Researcher: The target is a bacterial CN hydrolase domain-containing protein, and the binder is a nanobody, numbered sequentially along its chain.

Target sequence: MKTIKVGAAILNQTPLDWDGNRARIEKVLVEARTQGVSVLCLPEMCICGYGCEDAFLSPGLQETSLAVLAELLPQTRGMVATFGLPILFRNALFNTVCVVVDSQIERFVAKRFLAGDGLHY

Starting nanobody: EVQLLESGGGEVQPGGSLRLSCAASGFTFSDPIMHWYRQAPGKQREWVSTIIDDGSIIYAESVKGRFTISRDNAKNTLYLQMSSLRAEDTAVYYCARIDLTYSDILVWGQGTLVTVKP

The predicted pose of the binder on its target:
């Protein structure tokens, strides 16, 4: 292989608009595949929408984020894609990236939030 | 020092059931994300299911409705209840953990073999 095409998407996601956010991600995945992108980087919090504020702590947000992720996994066949989503752990909200390779979850990577540095819930 | 040990595999007939266990040692079972994977002979490892410590769960489409993942944090044990087993479920099953506070190492067990007779 001589080269690998890498893509980064900019999405105008709406907080908690699960169907709309998913549809915009799906459109980018289709476009990336059409252009032969091997690695696609999706935005931070792209599944739930950035700017959810107190809603990040709402019941079911993590569960719904994971359900949307599961629906998107098959559409990553043949590529690497990264998805931003929230994970709640020990009363802290982590801004995570799920790395998916060929429809398979490979890992979650979290930003570490320090006291005084920013919002982590 | 952190060890995962899968057990409960065996030979079953199609339509049968098995319950797999993954015992964790060397740490408190407090990791936020646990997985089951499987690897059939001659194939790449395939993701099966994921569970978060709050009980949130996702399944691969191929096992949804037939497999149930669960965890018992007090016993440091992850479970996979498999039912309606098919020949294509024959594989070595692995549990795995990811530590969000240290993203250094994905920890795997040695696996447990499930054979579904054709």
């Amino acid at each position: 292989m001589k080269t690998i095409k890498v893509g980064a998407a900019i999405l105008n996601q709406t907080p908690l608009d699960w169907d709309g956010n998913r549809a915009r991600i799906e459109k980018v995945l289709v476009e990336a595949r059409t252009q032969g992108v091997s690695v696609l980087c999706l935005p931070e919090m792209c599944i739930c929408g950035y700017g959810c504020e107190d809603a990040f702590l709402s019941p079911g947000l993590q569960e719904t984020s994971l359900a949307v992720l599961a629906e998107l996994l098959p559409q990553t066949r043949g590529m690497v894609a990264t998805f931003g989503l929230p994970i709640l752990f020990r009363n802290a909200l982590f801004n995570t990236v799920c790395v998916v390779v060929d429809s398979q979850i490979e890992r979650f990577v979290a930003k570490r939030f320090l006291a005084g540095d920013g919002l982590h819930y | 020092e952190v060890q995962l040990l899968e057990s409960g595999g065996g030979e079953v007939q199609p339509g049968g059931s098995l319950r797999l266990s993954c015992a964790a040692s060397g740490f408190t079972f407090s990791d936020p994300i646990m997985h089951w994977y499987r690897q059939a002979p001659g194939k790449q490892r395939e993701w099966v299911s994921t569970i978060i410590d709050d009980g949130s769960i996702i399944y691969a489409e191929s096992v949804k409705g037939r497999f149930t993942i669960s965890r018992d944090n007090a016993k440091n044990t992850l479970y996979l209840q498999m039912s309606s087993l098919r020949a294509e479920d024959t594989a070595v099953y692995y549990c795995a953990r990811i530590d969000l506070t240290y993203s250094d190492i994905l920890v795997w067990g040695q696996g447990t073999l499930v054979t579904v007779k054709p």

How does it sit?

Modeller: All structures and outcomes here are computed predictions, with nothing measured at the bench. In the nanobody's CDR1, I33 and H35 rest on target F108, P32 meets F89, and S30 hydrogen-bonds to R90. CDR2 lies along a target helix, where I52, S56 and I58 gather around L66 and D54 hydrogen-bonds to Q62. In CDR3, L100 touches target I87 and A110. From the framework, Y37 hydrogen-bonds to the backbone of target I105, and W47 lies against L73, Q104 and I105.

Researcher: What happens with T50I, S56L and L100V in the nanobody?

Modeller: That variant scores below the start, which remains the incumbent. Originally T50 grazes target I105, S56 meets E63 and L66, and L100 reaches I87 and A110. The shorter valine may lose that reach, but the variant cannot be placed reliably, and no single replacement can be blamed.

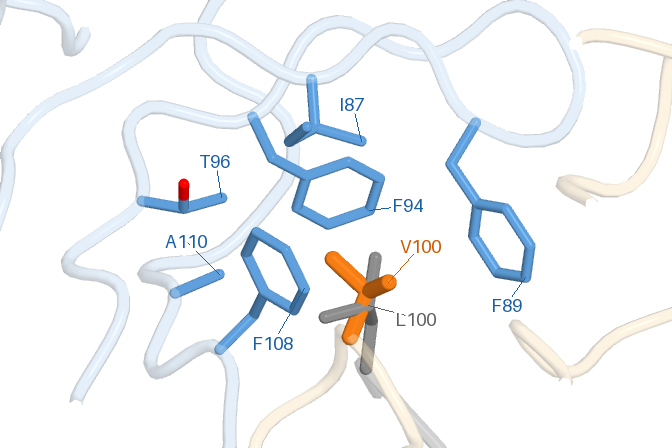
L100V beside target I87, F108 and A110, with the old side chain gray, the new one orange and target residues blue. Dashes in these pictures mark polar contacts in a single prediction; the text follows the consensus of the predictions, so the two can differ.

Researcher: And S30T with T50F?

Modeller: The pair ranks lower. It alters the serine bonded to target R90 and puts a large ring where threonine only brushes target I105. Crowding is plausible, though there is no dependable pose to confirm it.

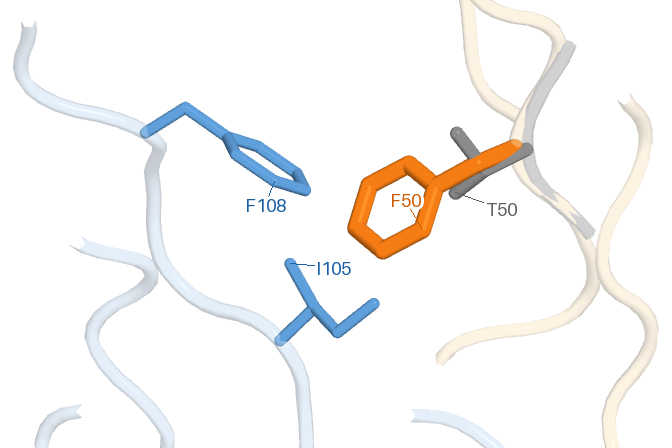
T50F laid onto the earlier design's pose, near target I105 and F108.

Researcher: What does P32I do alone?

Modeller: It is predicted to be harmless but no help, so proline stays. Proline rests on target F89, whereas isoleucine only skims F89 and R90. Nearby, binder I33 trades target F108 for F89 and D53 gains a hydrogen bond to the R90 backbone, while S56 leaves E63. The gains and losses may cancel.

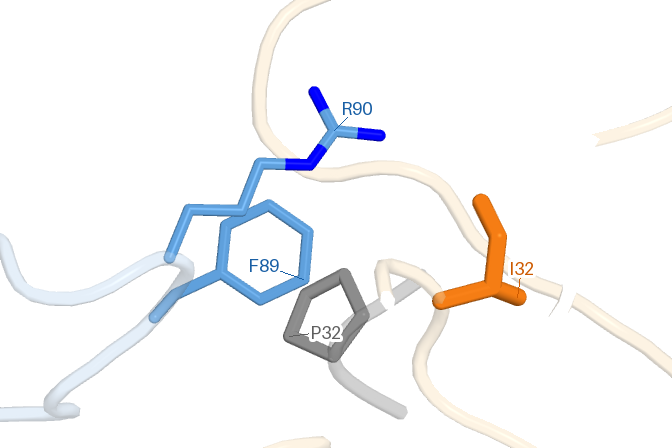
P32I with target F89 and R90.

Researcher: How about I33F, H35W and L100Y together?

Modeller: The predicted effect is negative. I33 and H35 share target F108, and L100 sits against I87 and A110. Larger aromatics at all three positions may overfill this patch, but their placement is too uncertain to tell.

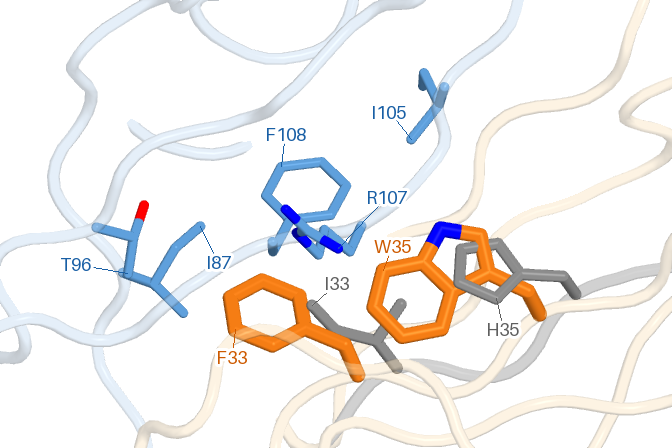
I33F and H35W near target I87, R107 and F108.

Researcher: What about I33S by itself?

Modeller: It is predicted to destabilize the complex. Isoleucine offers a hydrophobic surface to the ring of target F108. No clear arrangement emerges for serine, but a small polar side chain would presumably cover that ring poorly.

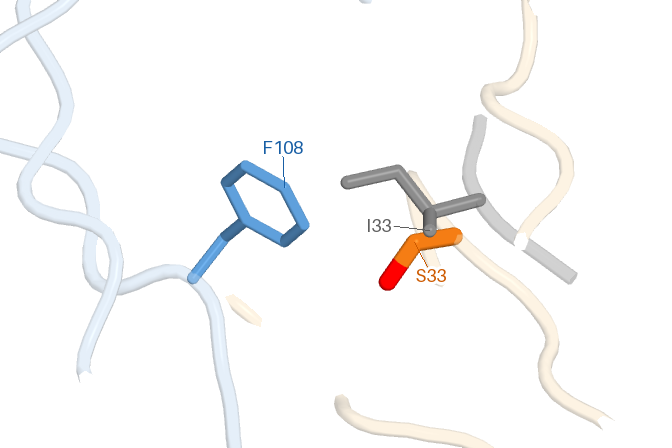
I33S beside target F108.

Researcher: How does I52F fare?

Modeller: It scores above the start and becomes the incumbent. Isoleucine touches only target L66, while phenylalanine also reaches I87 and F108, apparently bridging the hydrophobic surfaces of helix and strands. The pose shifts too. Binder I33 moves from target F108 to F89, P32 and S56 lose their contacts with F89 and E63, and D53 hydrogen-bonds to the R90 backbone. Binder R97 ends up near target R90, a pairing of like charges.

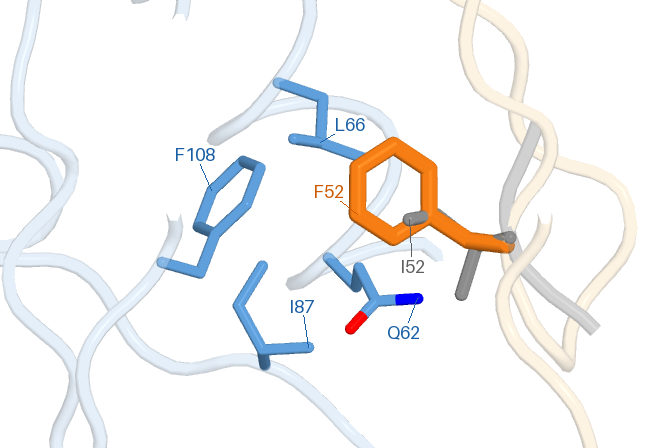
I52F among target Q62, L66, I87 and F108.

Researcher: With F52 in place, what of R97D, L100Y and S103F?

Modeller: This step ranks far lower. R97D would remove the positive charge near target R90, but L100 now nestles among target I87, F89, F94 and F108, and S103 touches V109 and hydrogen-bonds to the A110 backbone. Bulky rings may disrupt that fit. Without a trustworthy pose or separate variants, the cause stays open.

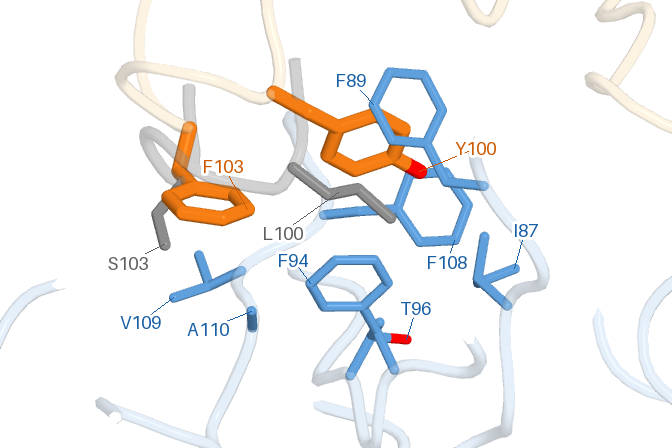
L100Y and S103F near target I87, F94, F108, V109 and A110.

Researcher: And I105D, at the nanobody's own position 105?

Modeller: It is predicted to be harmful here. Neither side chain holds a steady contact with the target, but binder S103 loses its hold on target V109 and A110. That suggests an indirect effect through the shape of CDR3.

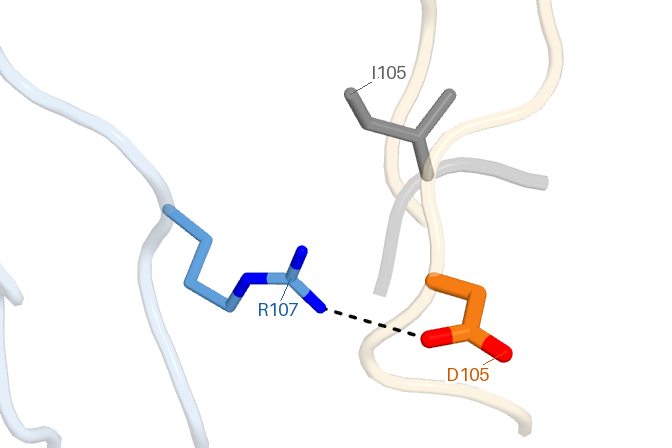
Binder I105D with target R107.

Researcher: What does F52W give?

Modeller: It scores far below the incumbent, so F52 stays. Phenylalanine fits among target L66, I87 and F108, whereas the tryptophan variant has no convincing placement. Taken with isoleucine, this suggests a space that rewards a phenyl ring but cannot take the larger indole.

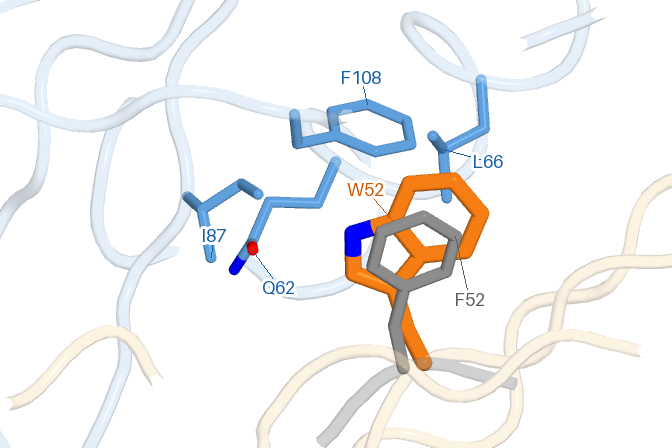
F52W among target Q62, L66, I87 and F108.

Researcher: Consider S56T, I98Q and T101E.

Modeller: Together they are predicted to stabilize the complex, and all three carry forward. T56 settles against target E63 and L66, which serine only grazes. Q98 lies on target F108 and hydrogen-bonds to its backbone, where isoleucine merely brushes F89. E101 exchanges threonine's contact with target F94 for F89 and a salt bridge to R90. Binder L106 also meets target R107, although I58 leaves target I105 and S103 leaves V109 and A110. The new polar pairings plausibly help, but no replacement is isolated.

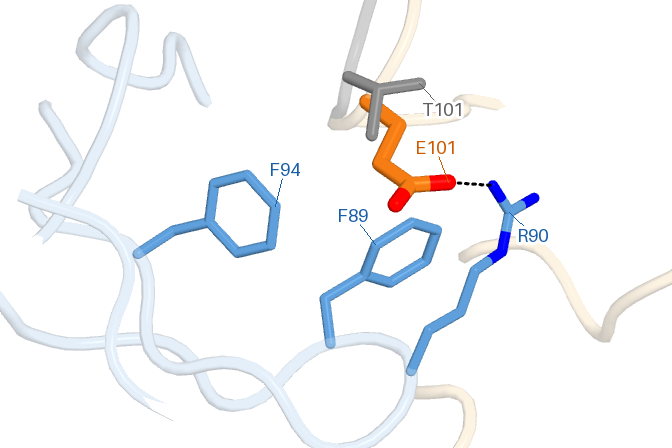
T101E with target F89, R90 and F94.

Researcher: From there, what about T56W?

Modeller: It ranks lower, and threonine is kept. Both residues touch target E63 and L66, so the extra bulk finds no new partner. Meanwhile binder D54 loses its hydrogen bond to target Q62 and Q98 its packing against F108, perhaps because the ring nudges the nanobody aside.

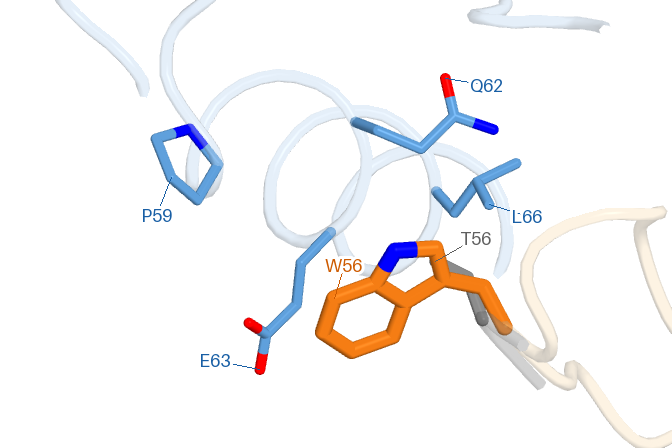
T56W beside target P59, Q62, E63 and L66.

Researcher: And D31F?

Modeller: The predicted effect is neutral, leaving the incumbent in place. Aspartate skims target F89 and R90, and phenylalanine skims only F89. The ring seems too peripheral to bury useful surface.

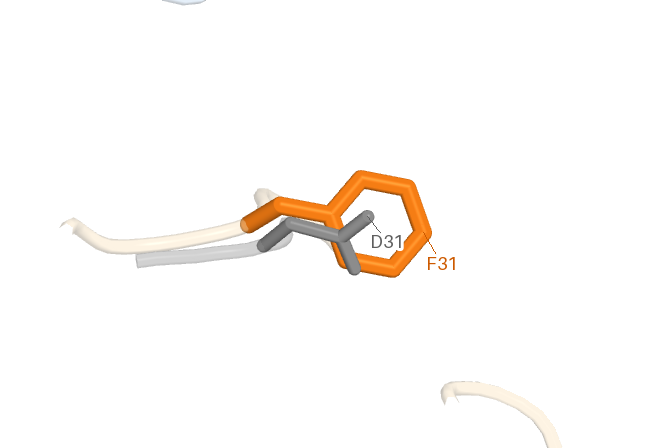
D31F, with no target residue close enough to be drawn.

Researcher: What happens when P32Y is combined with I105D?

Modeller: The pair is predicted to be helpful and gives the new incumbent. Y32 only brushes target F89 and R90, much as proline brushes F89. D105 forms a salt bridge with target R107, which isoleucine hardly reaches. Binder D31 gains a backbone hydrogen bond to target R90, L100 adds V109, D99 comes off F89, and R97 no longer sits close to R90. Since I105D alone ranks lower on the earlier background, its value may depend on Y32 or on the replacements adopted in between.

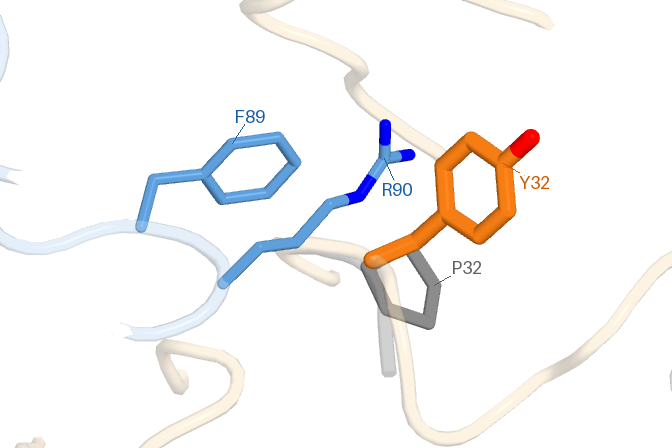
P32Y beside target F89 and R90.

Researcher: How do I33T, Q98R and D99F compare?

Modeller: Their predicted effect is strongly negative. In the incumbent, I33 covers target F89, Q98 lies along R107 and F108 with a hydrogen bond to the F108 backbone, and D99 forms a salt bridge with R90. The variant's geometry is unresolved, but removing an acid and adding a base near target arginines is probably unfavorable, and threonine offers less hydrophobic surface.

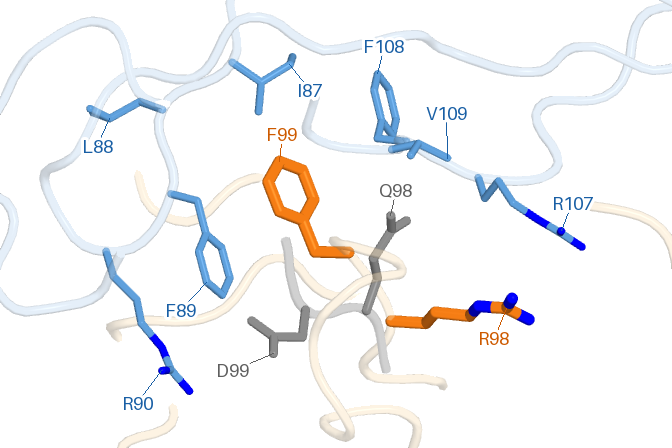
Q98R and D99F near target F89, R90, R107 and F108.

Researcher: What about D54Y with D105E?

Modeller: They rank about level with the incumbent and are not adopted. Y54 swaps the hydrogen bond to target Q62 for contact with L88, while E105 preserves the salt bridge to R107. Either acid appears able to serve there.

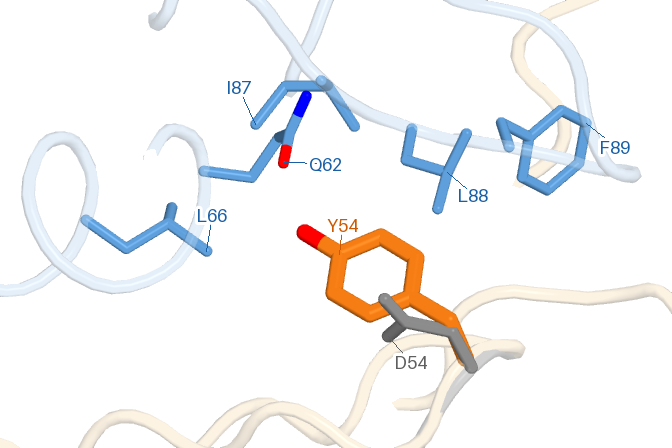
D54Y near target Q62, L66 and L88.

Researcher: And Y32R, D53T and I58M?

Modeller: This variant scores below the incumbent. R32 leans on target F89 more than tyrosine does, but brings positive charge near R90. T53 hydrogen-bonds to the target backbone at L88 instead of R90 and gives up F89. M58 extends from target L66 to L69, A70 and I105. Binder D31 gains a salt bridge to R90 as D99 loses its own, and E46 leaves target Q104. Disturbance around R90 may outweigh methionine's wider reach, though the effects cannot be separated.

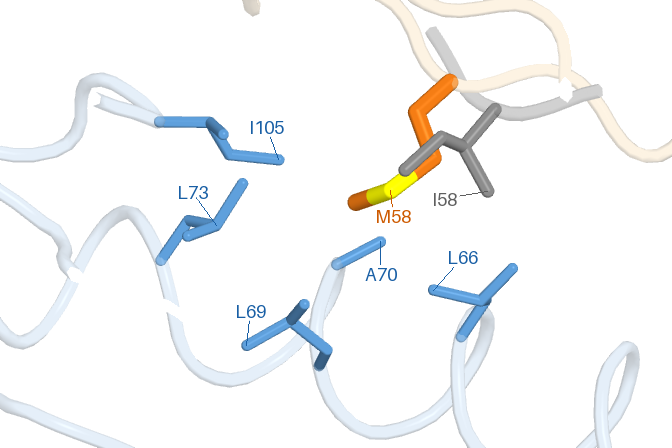
I58M among target L66, L69, A70, L73 and I105.

Researcher: Which design ranks highest overall?

Modeller: The one carrying P32Y, I52F, S56T, I98Q, T101E and I105D. It scores far above the start, and its interface is confidently predicted.

Its sequence: EVQLLESGGGEVQPGGSLRLSCAASGFTFSDYIMHWYRQAPGKQREWVSTIFDDGTIIYAESVKGRFTISRDNAKNTLYLQMSSLRAEDTAVYYCARQDLEYSDDLVWGQGTLVTVKP

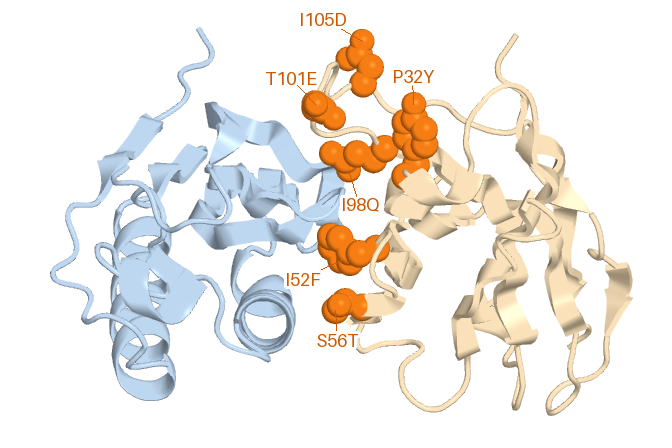
The whole final complex, with the target pale blue, the binder pale orange and side chains that differ from the start as orange spheres.

Researcher: So what does this target want from a binder?

Modeller: The predictions favor a closely fitted hydrophobic center. The clearest case is phenylalanine at binder position 52, spanning target L66, I87 and F108. Around it, binder I33 covers target F89, H35 meets F108, and L100 lies across the strands. Framework Y37 and W47 hold the region around target I105, and a compact T56 suits the helix.

They also favor polar partners from CDR3: glutamine at 98 for the backbone of target F108, acids at 99 and 101 for R90, and an acid at 105 for R107. That support comes from combined replacements, and the acid at 105 depends on its surroundings.

The predictions argue against tryptophan at binder positions 52 and 56 and serine at 33. Less certainly, they disfavor crowding positions 35, 50, 100 and 103 with larger rings, or placing positive charge near the target's R90 and R107.